# Mutating a minibinder against a Kalanchoe Bet v I family protein

The target is a Bet v I/Major latex protein domain-containing protein from *Kalanchoe fedtschenkoi*. Its binding site is mostly helical, joining a stretch early in the chain with the helix near the C-terminus.

Target sequence: MASVEVSEAEAAGGLESEEPSLVGKLEDSIEIKSNAGDFHDVFSCRPHHIPNVSPDNIQGCGMHEGDWGTPGSTIVWDYVHEGKKKFAKEIVEAIDHENYSTTFKVIEGDIMEYYKNFRLIVKATPKKDGEGSIVHWTLEYEKLHENIPDPTSLMEFLHAISKDIDLHLQEVAAAGKNE

Starting 64-residue minibinder: MTKVEELEKEAREYVDKEPNAKDRKDAKFYLIDMVVGKMRKMSKEEKKEVLKMLKEVLKDFESR

Predicted starting complex, target first:
Amino acid sequence: MASVEVSEAEAAGGLESEEPSLVGKLEDSIEIKSNAGDFHDVFSCRPHHIPNVSPDNIQGCGMHEGDWGTPGSTIVWDYVHEGKKKFAKEIVEAIDHENYSTTFKVIEGDIMEYYKNFRLIVKATPKKDGEGSIVHWTLEYEKLHENIPDPTSLMEFLHAISKDIDLHLQEVAAAGKNE
Amino acid sequence: MTKVEELEKEAREYVDKEPNAKDRKDAKFYLIDMVVGKMRKMSKEEKKEVLKMLKEVLKDFESR
Repeated sequence: MASVEVSEAEAAGGLESEEPSLVGKLEDSIEIKSNAGDFHDVFSCRPHHIPNVSPDNIQGCGMHEGDWGTPGSTIVWDYVHEGKKKFAKEIVEAIDHENYSTTFKVIEGDIMEYYKNFRLIVKATPKKDGEGSIVHWTLEYEKLHENIPDPTSLMEFLHAISKDIDLHLQEVAAAGKNE
Repeated sequence: MTKVEELEKEAREYVDKEPNAKDRKDAKFYLIDMVVGKMRKMSKEEKKEVLKMLKEVLKDFESR
């Protein structure tokens, strides 16, 4: 679900830009109500639960090689982007359980038609003066050519998944209170 | 079968397949995440039935 809609920007053509850097980075954040550690555990340790949590966005998450929750493992995501089924195979490059951060590097998938060296970093930080957390997404990449736009649509997709995870964690917590 | 009965069947089948799961904490999380995720589009009354069912299935899981 939701590789970036970069091909439409290619049609903007006719500009003979100078050699801007193809290396890019997007950062954005959202507030959630859930505990930062609980959010982190979903992406780092049980991402294969996400198809049940955010099913309109993610239809599958499977282990290609290794074990869940283990840096160096390789996982495969099945998702839908603007009505088209897509996939991404990613190495879990790092899990930081102290700072609630998980890093994925895309090694195969639809997004590689437009980018290379594509990394996604998700980090959750407890809010200092209140309950809840801030989820930070960082996308690092290199565009295959200058007419490819930044992957803002993918960032929006990741925020949608993050909000679904937050609501789910709140529902789980509410279900536990009614025991 | 109703939607609630189908979900209960799925939950109990999961419990039957995973009695010796390598990480019982992870298996418990999956059971909860699967049931809560799949009940999202159900009616308010169906969700009440599902949560009651989930409590019973979790007791069964914990007893094994």

All structures and binding effects described here are computed predictions, not laboratory measurements.

The starting binder docks mainly through its second helix. There, Asp33 forms a salt bridge with target Arg46 and hydrogen-bonds to target His49 and His168, while binder Tyr30 rests on target His49 and hydrogen-bonds to Asn52. Each round mutates the incumbent, the best design so far.

## Round 1: F29Y/M34L

F29Y/M34L is predicted to bind worse than the start. On the binder's second helix, Phe29 lies against target Arg46 and Met34 against target Asn52. The mutations add a hydroxyl to one and branching to the other, but the variant cannot be placed reliably, so contacts offer no explanation.

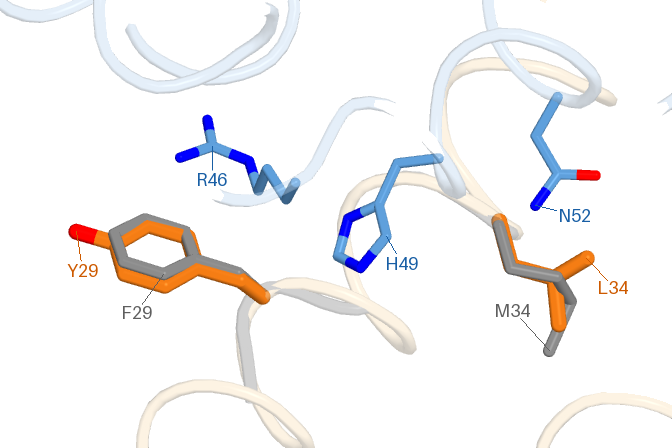
F29Y/M34L near target Arg46, His49 and Asn52, with old side chains gray, new ones orange and target residues blue. The close-ups each come from a single predicted structure, whose polar contacts are dashed; the text counts only contacts that most of the models share.

## Round 2: M34V/K38Q

M34V/K38Q is strongly disfavored by the calculation. Binder Met34 leans on target Asn52, which binder Lys38 only grazes, and the variant has no dependable docking position. Valine's shorter reach and poorer helix propensity could matter, as could the lost positive charge.

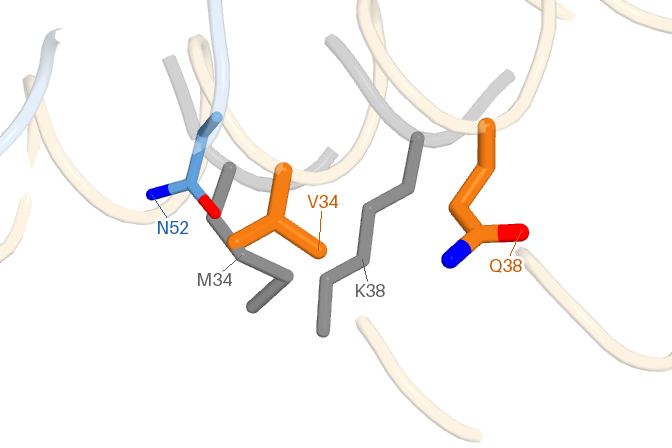
M34V/K38Q beside target Asn52.

## Round 3: F29D/V36R

F29D/V36R is expected to be a much weaker binder. It removes the ring facing target Arg46 and replaces the compact valine nestled against target His168, Glu171 and Val172. Both new charges look complementary on paper, yet no convincing complex emerges, perhaps because these spots need nonpolar packing.

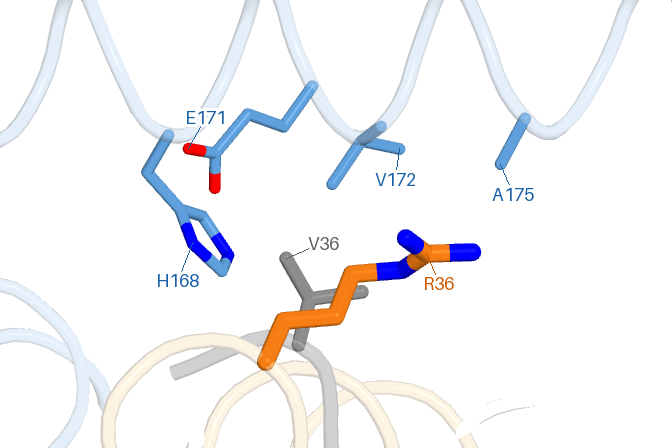
V36R near target His168, Glu171, Val172 and Ala175.

## Round 4: E18N

E18N leaves predicted binding about the same, so the start remains the incumbent. Neither side chain at this first-helix position steadily contacts the target. Elsewhere, binder Asp26 gains a hydrogen bond to target His49, without evident benefit.

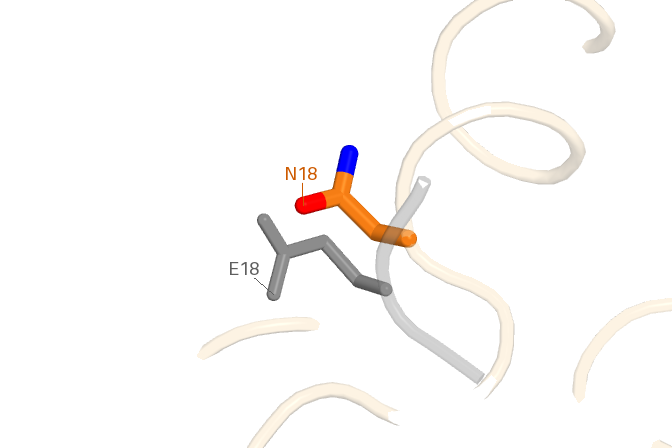
E18N, with no target residue close enough to draw.

## Round 5: I32Y/L51N

I32Y/L51N is predicted to impair binding severely. Binder Ile32 meets target Val172, while Leu51, on the binder's third helix, meets target Ala175. A bulky ring and a polar amide may suit these small nonpolar partners poorly, though the variant's placement is too uncertain to tell.

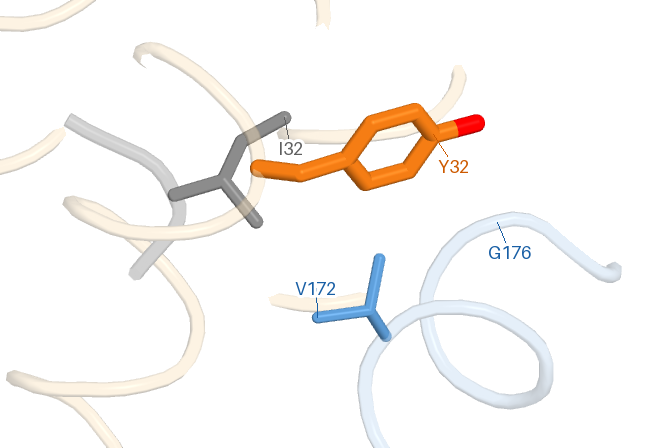
I32Y near target Val172 and Gly176.

## Round 6: F29L/L51T

F29L/L51T is predicted to bind far more tightly and becomes the incumbent. Both smaller side chains keep their partners, Leu29 against target Arg46 and Thr51 against target Ala175. New hydrogen bonds link binder Asp26 to target His48 and His49, and binder Arg40 to target His168. Less bulk may let the binder settle more snugly, but neither mutation can be credited alone.

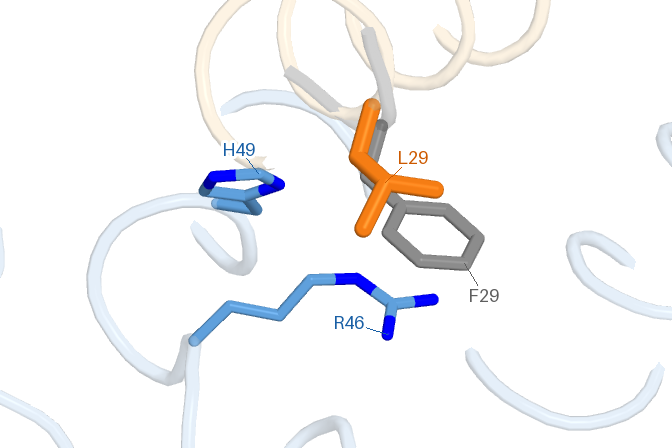
F29L beside target Arg46 and His49.

## Round 7: L29V/K38E

The calculation heavily disfavors L29V/K38E against the new incumbent. Binder Leu29 rests on target Arg46 and binder Lys38 skims target Asn52, but their replacements cannot be located with confidence. Valine may be too short, or the charge reversal may be unwelcome.

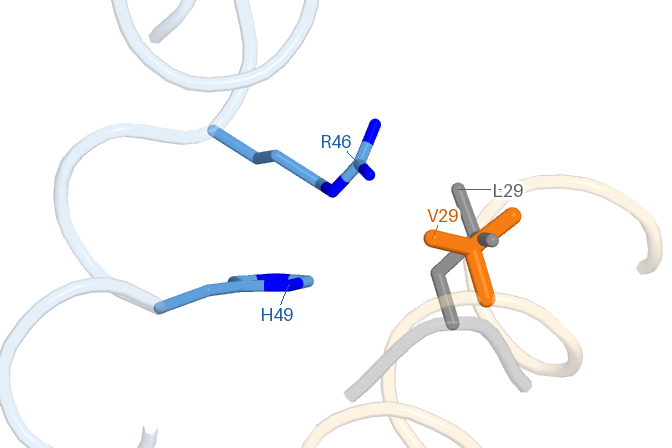
L29V beside target Arg46 and His49.

## Round 8: I32L/K55E

I32L/K55E is predicted to bind far worse. Binder position 32 trades its packing against target Val172 for a faint touch on His168. On the third helix, Lys55 brushes target Ala175 and Asn178, whereas Glu55 brushes only Asn178. Binder Asp26 also loses its hydrogen bond to target His48, and binder Tyr30 and Met34 lose their hold on target Asn52, suggesting that the whole helix shifts.

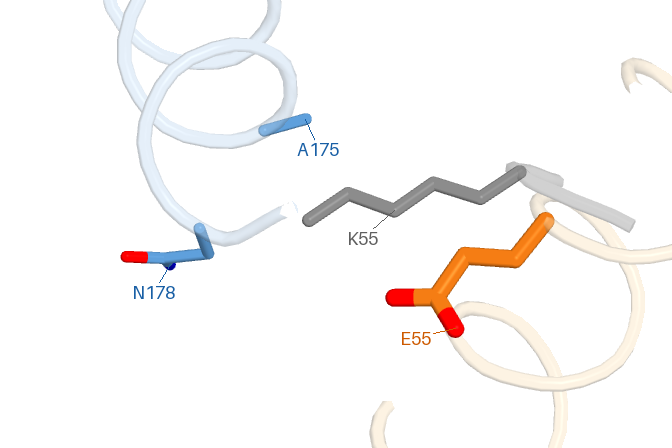
K55E near target Ala175 and Asn178.

## Round 9: D16E/L29Q

D16E/L29Q is expected to be a weaker binder. Position 16, on the binder's first helix, has no lasting target contact either way. Binder Gln29 keeps leucine's contact with target Arg46 and adds His49. Extra contact need not help: partly burying a polar amide may cost more than it returns, although D16E could also contribute.

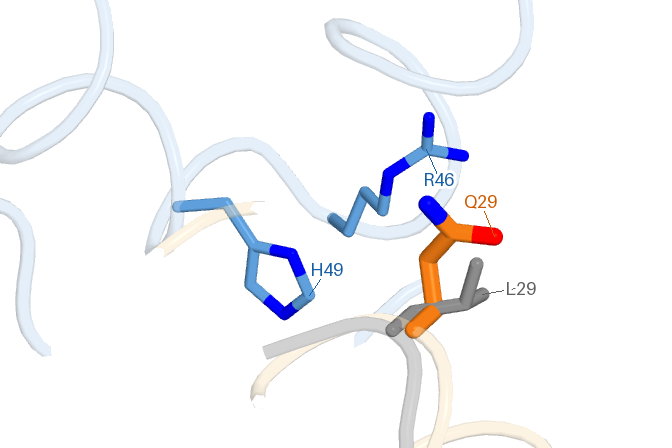
L29Q beside target Arg46 and His49.

## Round 10: I32V/R40N

I32V/R40N is predicted to bind more weakly. Binder Val32 still meets target Val172, so the larger visible change is at position 40. Binder Arg40 hydrogen-bonds to the target's Val53 backbone and His168, lies along Leu167 and Glu171, and forms a salt bridge with Glu171. The short, neutral asparagine keeps none of this, a plausible cause that the paired mutations leave unproven.

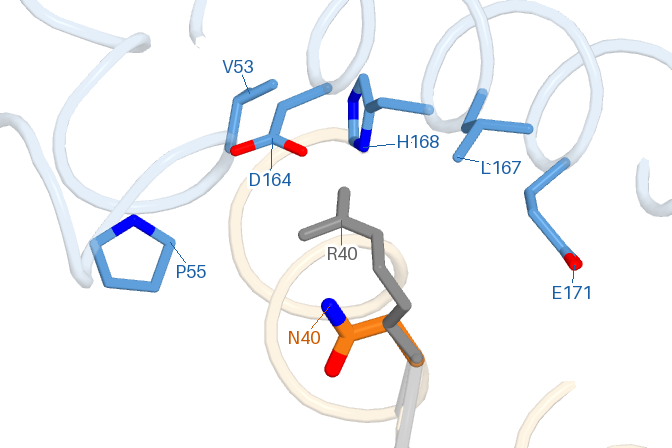
R40N among target Val53, Leu167, His168 and Glu171.

## Round 11: D26F

D26F is predicted to impair binding greatly. Binder Asp26, on the second helix, hydrogen-bonds to target His48 and His49, and the variant finds no reliable binding position. Phenylalanine is bulkier and cannot make those bonds, so this single mutation suggests that the histidines prefer a small polar partner.

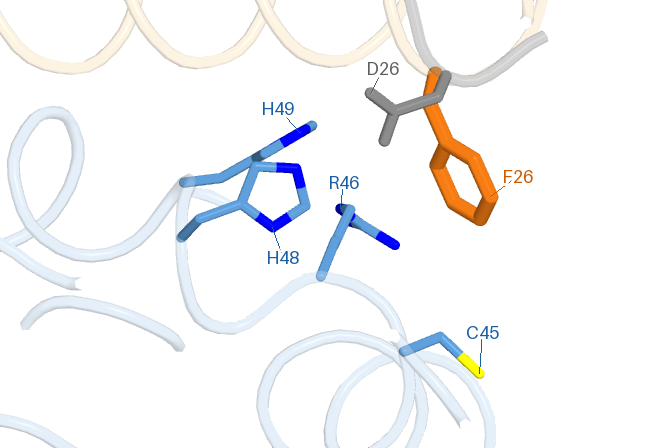
D26F near target Cys45, Arg46, His48 and His49.

## Round 12: M42F

M42F is predicted to improve binding and is carried forward. Neither side chain at this binder loop position steadily touches the target, and binder Arg40 even loses its hydrogen bond to target His168 and its salt bridge to Glu171. The contacts do not explain the gain.

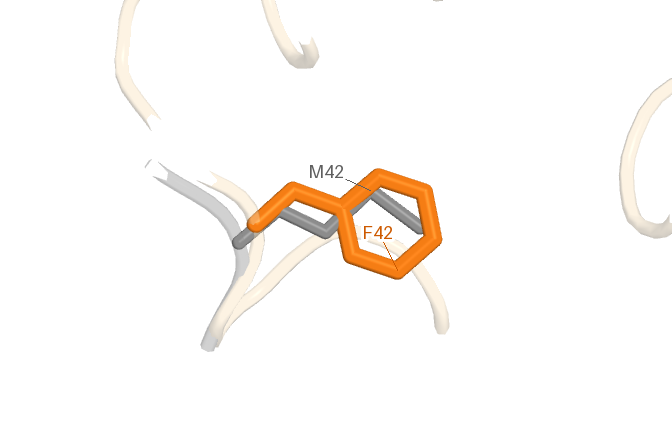
M42F, with no target residue near enough to show.

## Round 13: K3R

K3R makes essentially no difference to predicted binding, and the incumbent stays. The swap preserves a positive charge on the binder's first helix, where neither residue engages the target consistently.

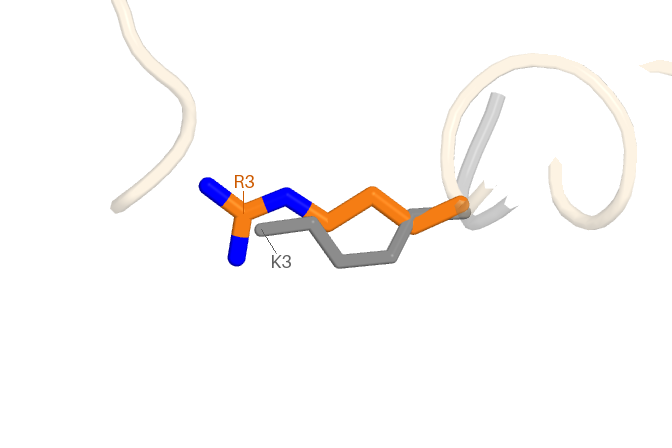
K3R, with no target residue within drawing distance.

## Round 14: P19A/V57A

P19A/V57A is favored by the calculation and becomes the incumbent. Binder position 19 lies in a loop and position 57 in the third helix, both without steady target contact before or after. Alanine suits helices better than valine does, so the fold may benefit, but the interface contacts give no answer.

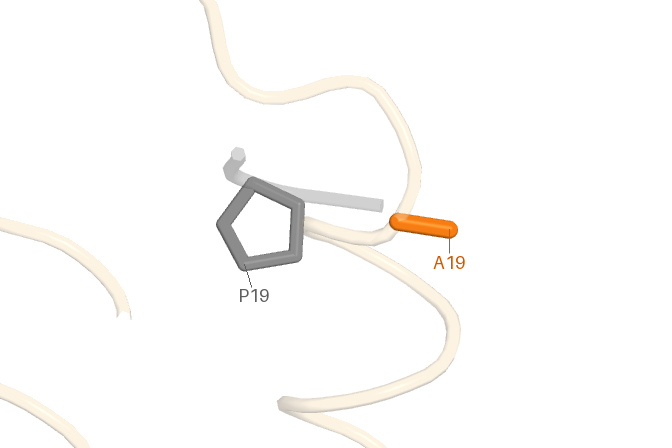
P19A, with the old binder laid onto the new pose and no target residue close enough to draw.

## Round 15: I32K/R40N

I32K/R40N is predicted to bind much more weakly. Binder Ile32's packing against target Val172 disappears, as does binder Arg40's hydrogen bond to the target's Val53 backbone. Neither replacement finds a steady partner, and a salt bridge gained between binder Lys41 and target Asp56 does not compensate. The drop exceeds that of I32V/R40N, hinting that charge fits poorly beside Val172, though the incumbents differ.

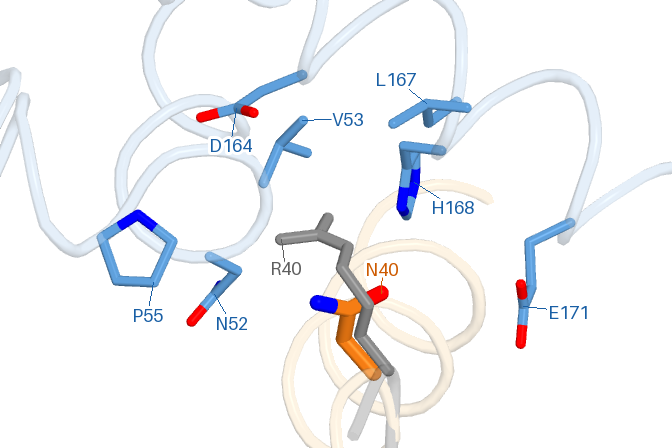
R40N among target Asn52, Val53, Leu167, His168 and Glu171.

## The final design: P19A/F29L/M42F/L51T/V57A

The best design carries the mutations from rounds 6, 12 and 14. It is predicted to bind far better than the start, with a confidently modelled interface.

Final sequence: MTKVEELEKEAREYVDKEANAKDRKDAKLYLIDMVVGKMRKFSKEEKKEVTKMLKEALKDFESR

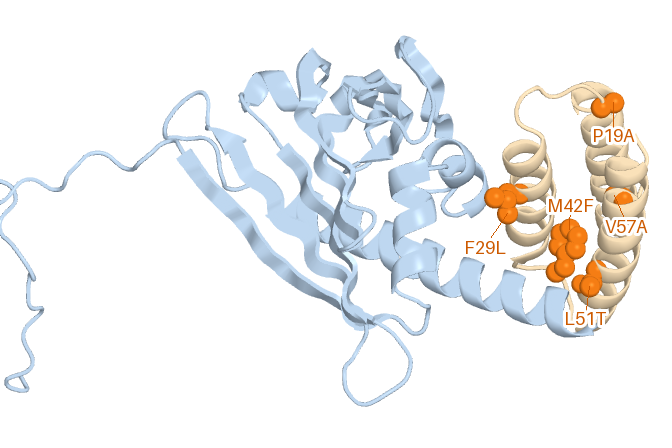
The final complex, with the target pale blue, the binder pale orange and side chains that differ from the start as orange spheres.

## What this target wants from a binder

The predictions favor a helix that offers polar partners to the target's histidines. Binder Asp26 pairs with target His48 and His49, and binder Asp33 links target Arg46, His49 and His168. Binder Tyr30 adds packing against target His49 and a hydrogen bond to Asn52. Of these three positions, only 26 is tested by mutation.

Around them, the favored binder side chains are nonpolar and modest in size: Leu29 against target Arg46, Ile32 against Val172, Met34 against Asn52, and Val36 against His168, Glu171 and Val172. The binder's long Arg40 reaches the target's Val53 backbone. From the third helix, Thr51 meets target Ala175 and Lys55 hydrogen-bonds to the backbone of target Asn178. Positions outside the interface also deserve attention, given the predicted gains from M42F and P19A/V57A.

The clearest thing to avoid is phenylalanine at binder position 26. The calculations also disfavor designs with tyrosine, aspartate, valine or glutamine at 29, arginine at 36, asparagine at 40, or any of the tested replacements for Ile32, Met34 and Lys38. Those warnings all come from paired mutations, so each position's share of the predicted loss remains uncertain.